# A Nanobody Interface on a Bacterial DUF2853 Family Protein

The surface that this nanobody covers on its target, a bacterial DUF2853 family protein, consists of two helical stretches and the loops beside them. The helices present small alanines and larger hydrophobic side chains among lysines and glutamates, while the loops offer polar side chains, positive charges and exposed backbone.

Target sequence: MSKFDEKLATYEAALKKIDSKADMDLLRKVTKGLGPSIYNNDSNKVACSQKSEMERLVKNFCVKKLGVDQAAGEKAAAEVCAQYTERSKHRPVFYYLVVKNLGKESVYA

Starting binder sequence: EVQLVESGGGLVQPGGSLTLSCAASGFSIIDFVMAWYRQAPGKKRELVAGITALGWPSYMDSVKGRFTISRDNAKNSVYLQMNSLRAEDTAVYYCAALYDDGRRAYNYWGQGTLVTVSS

A model of the two together, with the target as the first chain:
């Protein structure tokens, strides 16, 4: 089993606790899009109390990659922070939830 | 020592308005996600509204357009403006302060304030 498949299995399990009918193909695509950052324990997490991290997530993911305006990205990030309450928030799972919240699955088609 | 104290609950007619307040003491809310939850008799506690440390609000679908969450870090307080109230909004409302920086996590809860919407 590859290192990628091991990580993906971890993210699938975490996402299933949040959404039992989650789209695991989308999760795989989101995870792949994050590249090697998933193998670093600092960069593979999201912390909702880290203001600069939340700002970068909105600017670099929501606005730049997903193509939504600043306000829509902020709203999605806030909703996912409220939805995903586990302490150690996996970045691929967080990003998946943002994509679903914004209806931007087509970015990964 | 650490406290969240809700106030502003009461009896109100359908279509009416209430403002809930939550005053924090023993800690600063500045880096916390602040939230309002509610629990009606026989139901699970549910998230009503949240507001991040950057001031980004979120709402459950049934309250969008009727409720507004705000924070005032200088007063160490959070508010929930509730308009167009319905019988289904009857519940005990709880203020919560949620902190997670990837290393430490704290969750603080108030004792709740009762909102009753009845004719």
């Amino acid at each position: 089993m590859s290192k990628f498949d091991e990580k993906l299995a971890t993210y699938e399990a975490a996402l299933k606790k949040i959404d039992s009918k989650a789209d695991m193909d989308l999760l795989r695509k989101v995870t792949k899009g994050l590249g090697p950052s998933i193998y670093n324990n600092d960069s593979n997490k999201v912390a909702c109390s880290q203001k600069s991290e939340m700002e970068r997530l909105v600017k670099n993911f929501c606005v730049k990659k997903l193509g939504v305006d600043q306000a829509a990205g902020e709203k999605a990030a806030a909703e996912v922070c409220a939805q995903y309450t586990e302490r150690s928030k996996h970045r691929p799972v967080f990003y998946y939830l943002v994509v679903k919240n914004l209806g931007k699955e087509s970015v990964y088609a | 020592e650490v406290q969240l104290v809700e106030s502003g609950g009461g009896l109100v007619q359908p279509g009416g308005s209430l403002t809930l307040s939550c005053a924090a003491s023993g800690f600063s809310i500045i880096d916390f996600v602040m939230a309002w939850y509610r629990q009606a008799p026989g139901k699970k506690r549910e998230l009503v509204a949240g507001i991040t440390a950057l001031g980004w609000p979120s709402y459950m679908d049934s309250v969008k357009g009727r409720f507004t969450i705000s924070r005032d870090n200088a007063k160490n307080s959070v508010y929930l403006q509730m308009n167009s109230l319905r019988a289904e909004d009857t519940a005990v409302y709880y203020c919560a302060a949620l902190y997670d920086d990837g290393r430490r996590a704290y969750n603080y809860w108030g004792q709740g304030t009762l909102v009753t919407v009845s004719s």

Every structure and effect described here is computed by a predictive model, with no binding measured. Residues are numbered sequentially along each chain, not by an antibody scheme. Each mutant makes one change to the incumbent, the best binder so far, and is compared with it. The binder's variable loops are called CDR1, CDR2 and CDR3.

## The target loop around Ser49

Introducing Asp101→Gly in CDR3 produces no appreciable shift in predicted binding, and the starting design remains the incumbent. The aspartate rests against target Gln50 and forms a hydrogen bond to it through its backbone, whereas glycine only grazes target Ala47, Ser49 and Gln50. Since those interactions can be given up, they appear to contribute little.

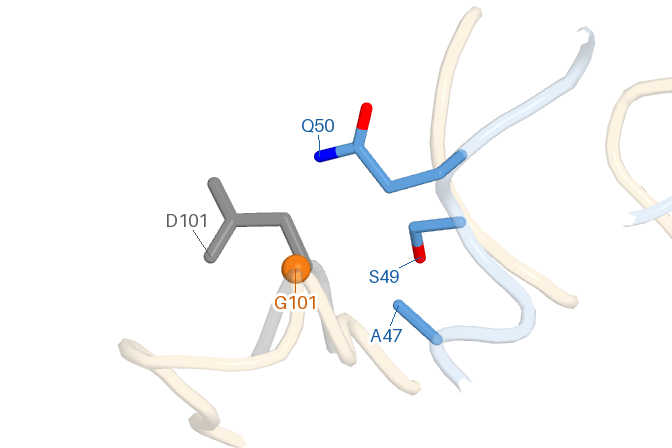
Asp101→Gly, with the old side chain in gray, the new residue in orange and target Ala47, Ser49 and Gln50 in blue. These views use one predicted model apiece and draw its polar contacts as dashes; only those that persist from model to model count as bonds in the text.

Were the binder to take on Ala53→Leu in CDR2, the expected result would be an improvement in binding. Alanine touches only target Lys51, but leucine also reaches Ser49. Elsewhere, binder Asp100 gains a main-chain hydrogen bond with target Cys48, while binder Asp31 loses its salt bridge to target Lys51. The broader packing and added backbone pairing plausibly outweigh that loss. Leu53 is carried forward.

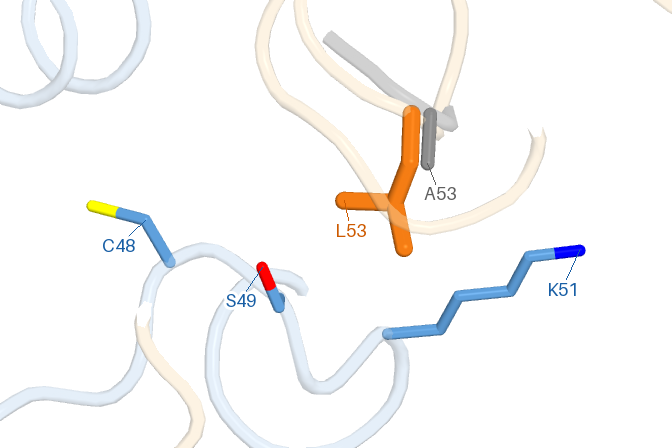
Ala53→Leu beside target Cys48, Ser49 and Lys51.

## The Ala78 helix and its neighbouring loops

With Thr52→Val in CDR2, the binder likely ranks far below the incumbent. Threonine lies against target Ala78, and the valine mutant has no reliably predicted placement on the target. The two side chains are nearly identical in shape, differing by a methyl in place of a hydroxyl. This suggests that the hydroxyl matters, perhaps in organizing CDR2, although the interface contacts show no partner for it.

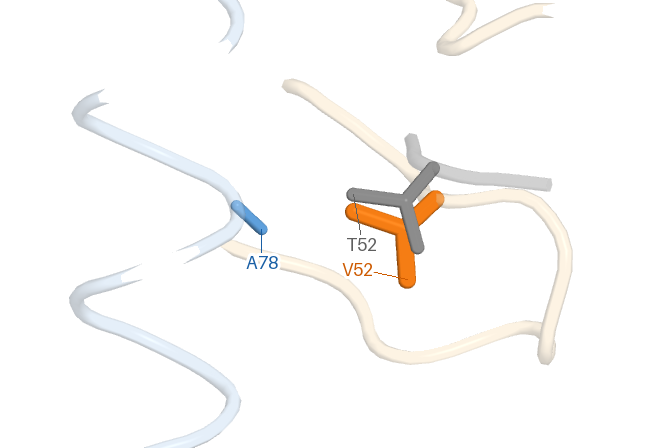
Thr52→Val opposite target Ala78.

The Tyr99→Asn mutant, in CDR3, looks like a step backward in predicted binding. Asparagine replaces the tyrosine's packing against target Ser49 with a hydrogen bond, and binder Val33 and Asp100 gain contacts around target Ala47 and Cys48. However, binder Asp100 loses its main-chain pairing with target Cys48 and Ser49, and binder Asp31 its backbone bond to Ser49. The ring may help hold the loops in register, which the new contacts do not make up for.

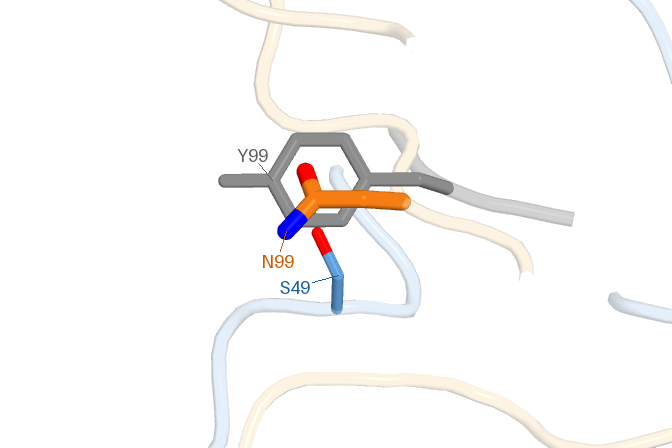
Tyr99→Asn next to target Ser49.

Introducing Leu98→Val in CDR3 brings a steep decline in predicted binding. The leucine makes only glancing contact with target Ser49, Cys81, Ala82 and Thr85, yet with valine the model settles on no dependable complex. Such light contacts hardly explain the effect. Valine is shorter and branches closer to the backbone, so it may leave a gap or distort the loop.

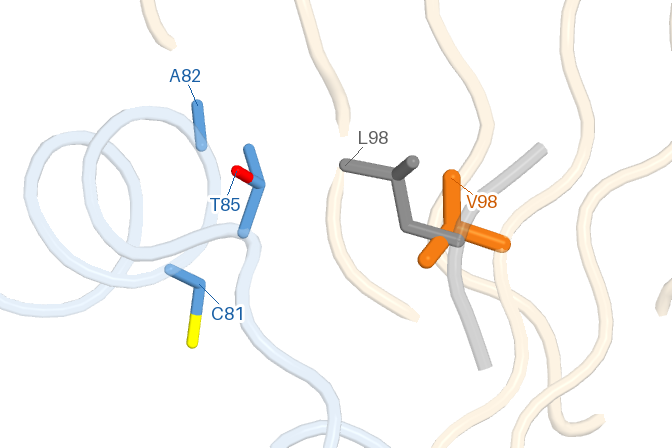
Leu98→Val with target Cys81, Ala82 and Thr85.

Were the binder to adopt Thr52→Ile, the predicted result would be a large loss of binding. Threonine's contact with target Ala78 again gives way to an uncertain binding mode. Isoleucine's bulk could crowd the helix, but bulk would not account for valine. The simpler inference covering both is that this CDR2 position depends on threonine's polar group.

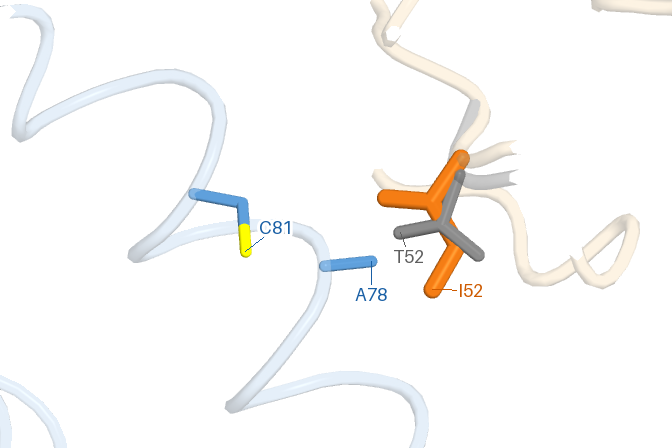
Thr52→Ile near target Ala78 and Cys81.

## CDR2 across the helices

With Ser58→Ala, the binder likely ranks above the incumbent, and the change is retained alongside Leu53. Both serine and alanine sit against target Ala78 and Glu79, so the contacts themselves do not explain the gain. A hydroxyl is costly to bury without a hydrogen-bonding partner, and a plain methyl may be the better match for this close approach to the helix.

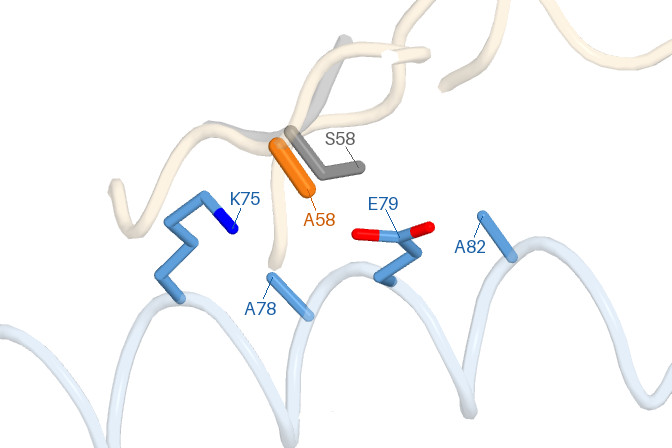
Ser58→Ala facing target Lys75, Ala78, Glu79 and Ala82.

Introducing Leu54→Ala leads to a sharp fall in modelled binding. In the incumbent, leucine lies against target Lys51, and once it is shortened the binder cannot be placed with confidence. Lysine carries its charge at the end of a long hydrocarbon stem, which a leucine can cover and an alanine probably cannot.

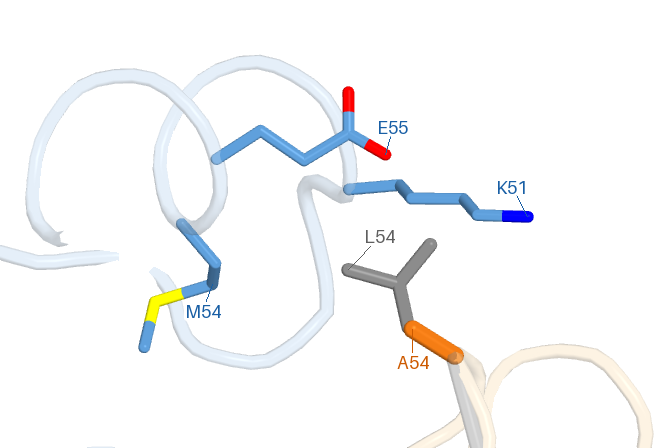
Leu54→Ala with target Lys51, Met54 and Glu55.

Were the binder to take on Trp56→Gly, a severe loss of binding would be expected. Tryptophan spans both helical stretches, touching target Met54 and Val58 in one and Glu74 and Ala77 in the other. The glycine mutant yields no trustworthy bound structure. Removing the indole presumably uncovers this largely hydrophobic patch, and glycine may also loosen CDR2.

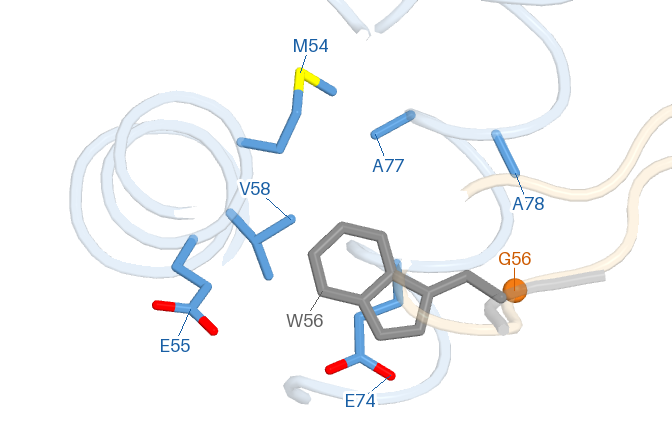
Trp56→Gly among target Met54, Glu55, Val58, Glu74, Ala77 and Ala78.

## From target Thr85 back to Lys75

The Asn107→Tyr mutant, in CDR3, looks like a major step backward in predicted binding. Asparagine forms a hydrogen bond to the backbone of target Thr85. Tyrosine merely leans on that residue, and binder Leu98 loses the packing it now has against target Ala82 and Thr85. A compact amide seems to suit this site, where a ring may prop the surfaces apart.

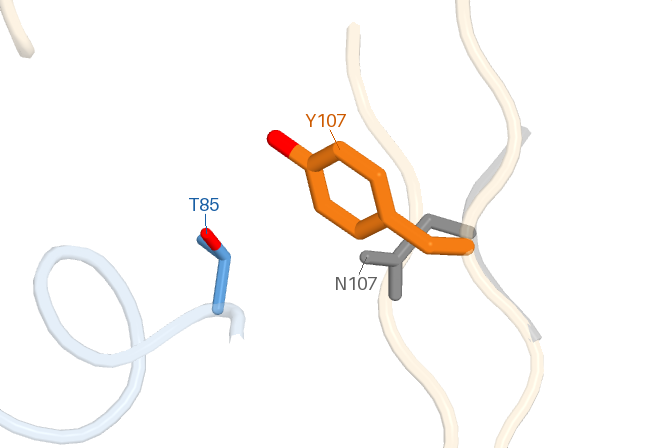
Asn107→Tyr beside target Thr85.

With Pro57→Thr in CDR2, the binder likely ranks far above the incumbent, so Thr57 joins Leu53 and Ala58. Proline and threonine alike only brush target Lys75 and Ala78, leaving the gain unexplained by direct contact. One possibility is that releasing proline's backbone constraint lets the flanking binder residues, Trp56 and Ala58, settle more comfortably on the helices.

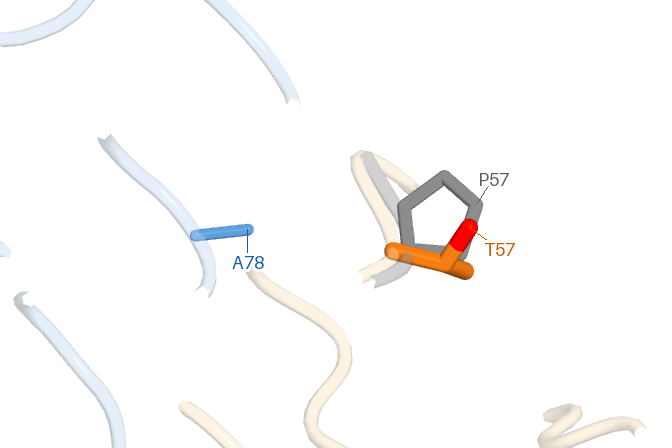
Pro57→Thr near target Ala78.

## Aromatic and backbone contacts at the loop and helices

The Tyr99→Lys mutant appears much weaker than the incumbent in modelled binding. Where tyrosine rests on target Ser49, lysine scarcely reaches it. Binder Asp100 also loses its main-chain bond with target Cys48, and binder Asp101 its contact with target Gln50. Asparagine and lysine both disturb the adjacent backbone pairing, strengthening the inference that the ring supports this stretch of CDR3.

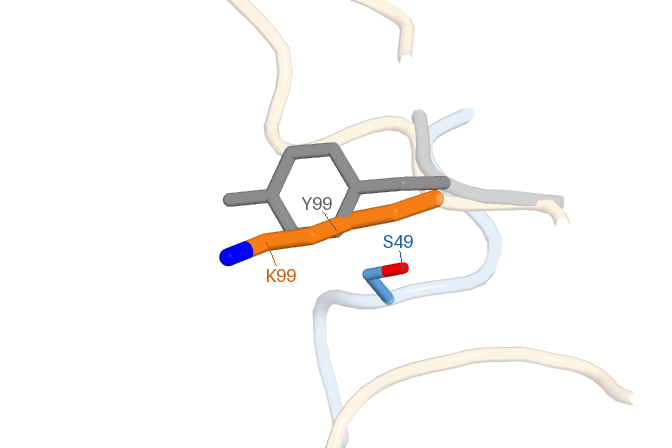
Tyr99→Lys next to target Ser49.

Introducing Trp56→Tyr causes a large drop in predicted binding. The incumbent's tryptophan covers target Met54, Glu55, Val58, Glu74 and Ala77, whereas the tyrosine mutant finds no convincing position on the target. Taken with the glycine result, this suggests that an aromatic ring alone is insufficient, and that the patch calls for the breadth and shape of the indole.

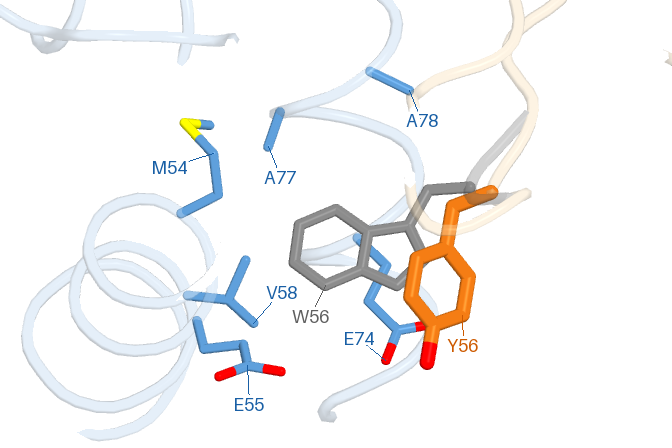
Trp56→Tyr, overlaid on the earlier design's pose, with target Met54, Glu55, Val58, Glu74, Ala77 and Ala78.

Were the binder to adopt Asp100→Thr in CDR3, predicted binding would be essentially unchanged, and the incumbent stands. The salt bridge to target Lys89 gives way to packing against target Ala47, Cys48 and Lys89, and binder Ala105 gains a backbone hydrogen bond to target Arg87. The main-chain bonds with target Cys48 and Ser49 survive. That pairing may matter more than the charge, or the new contacts may offset the lost bridge.

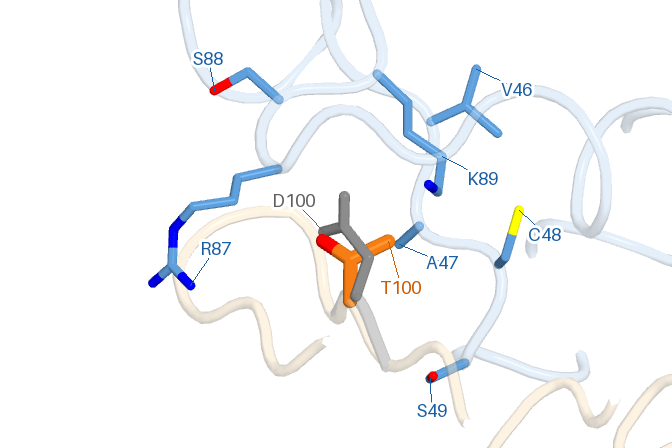
Asp100→Thr with target Val46 to Ser49 and Arg87 to Lys89.

## The helical face at Cys81 and Ala82

With Gly50→Phe in CDR2, the binder likely falls far below the incumbent. Glycine is in faint contact with target Ala82, and adding the ring leaves the bound arrangement unresolved. The likely reason is steric, since a glycine this near the helix may mark a place with no room for a large side chain.

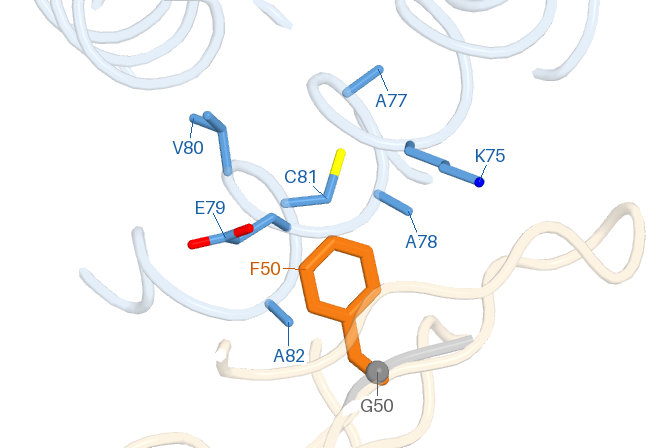
Gly50→Phe, superimposed on the earlier design's pose, with target Lys75 and Ala77 to Ala82.

The Val33→Ala mutant, in CDR1, looks like a severe setback for predicted binding. Valine fits against target Cys81 and Ala82, and with alanine no well-defined complex emerges. These small target side chains project only a short way, so the binder probably has to supply the nonpolar volume that closes the gap.

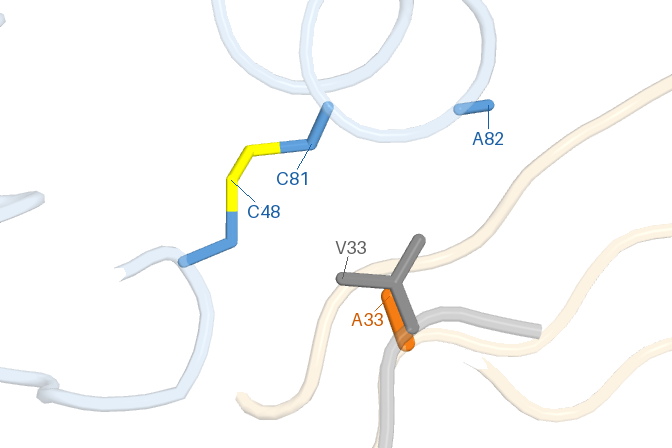
Val33→Ala facing target Cys48, Cys81 and Ala82.

## The loops around Gln50 and Arg87

Introducing Asp101→Phe leaves predicted binding about where it is, and the change is not kept. The ring extends the aspartate's contact with target Gln50 to Ala47 and Ser49, and binder Asp100 gains contacts with target Ala47 and Cys48. In exchange, binder Val33 and Leu98 lose their packing on target Ala82, as does binder Leu47 on target Gln83. Gains at the loop may thus cancel losses at the helix.

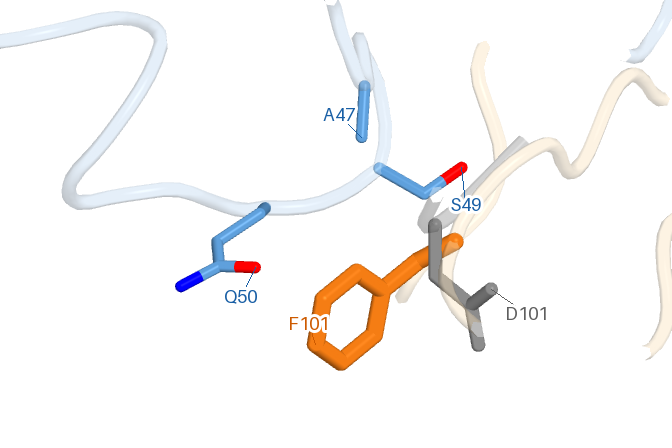
Asp101→Phe beside target Ala47, Ser49 and Gln50.

Were the binder to take on Leu53→Phe, no clear change in binding would be expected, so leucine stays. Phenylalanine preserves the contacts with target Ser49 and Lys51 and adds Gln50. Across alanine, leucine and phenylalanine, the benefit seems to level off once this CDR2 side chain is long enough to reach target Ser49.

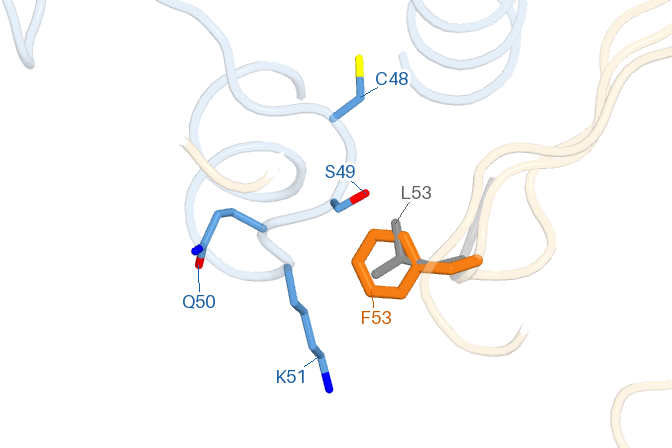
Leu53→Phe with target Cys48, Ser49, Gln50 and Lys51.

With Ala105→Tyr in CDR3, the binder likely ranks alongside the incumbent and does not replace it. Alanine touches target Arg87, while tyrosine lies against target Glu86 and Arg87 and forms hydrogen bonds to the target backbone at Thr85 and Arg87. The richer contacts bring no evident benefit, perhaps because they only replace interactions these polar groups would otherwise make with water.

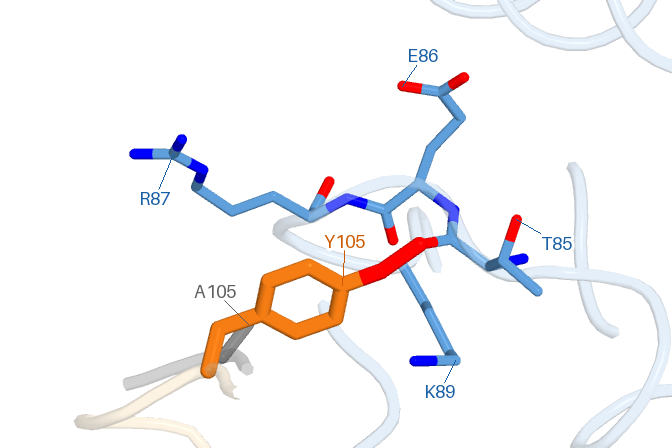
Ala105→Tyr near target Thr85, Glu86, Arg87 and Lys89.

## The interface as a whole

The best design overall carries Ala53→Leu/Pro57→Thr/Ser58→Ala, all in CDR2, and is predicted to bind far better than the starting nanobody.

Final binder sequence: EVQLVESGGGLVQPGGSLTLSCAASGFSIIDFVMAWYRQAPGKKRELVAGITLLGWTAYMDSVKGRFTISRDNAKNSVYLQMNSLRAEDTAVYYCAALYDDGRRAYNYWGQGTLVTVSS

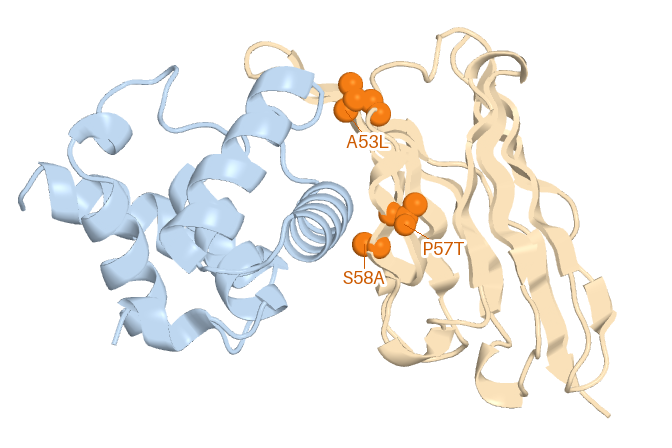
The final complex, with the target in pale blue, the binder in pale orange and the side chains of Ala53→Leu/Pro57→Thr/Ser58→Ala as orange spheres.

The predictions favor a binder that fits the target's helices with nonpolar side chains of closely matched size. Binder Trp56 spans the patch from target Met54 and Val58 to Ala77, binder Leu54 covers target Lys51, and binder Val33 and Leu98 meet the surface around target Ala82. Within CDR2, the preferences are threonine at 52, leucine or phenylalanine at 53, threonine over proline at 57 and alanine over serine at 58.

At the target's loops, the predictions favor hydrogen bonds to the backbone. Binder position 100, as aspartate or threonine, pairs with target Cys48 and Ser49, apparently supported by binder Tyr99, while the amide of binder Asn107 engages target Thr85. Binder positions 101 and 105 tolerate the alternatives tried, but extra contacts there earn no predicted gain. The changes to avoid in the binder, on this computed evidence, are shrinking Val33, Leu54, Trp56 or Leu98, making Thr52 purely hydrophobic, removing the ring of Tyr99, and placing a bulky aromatic at Gly50 or Asn107.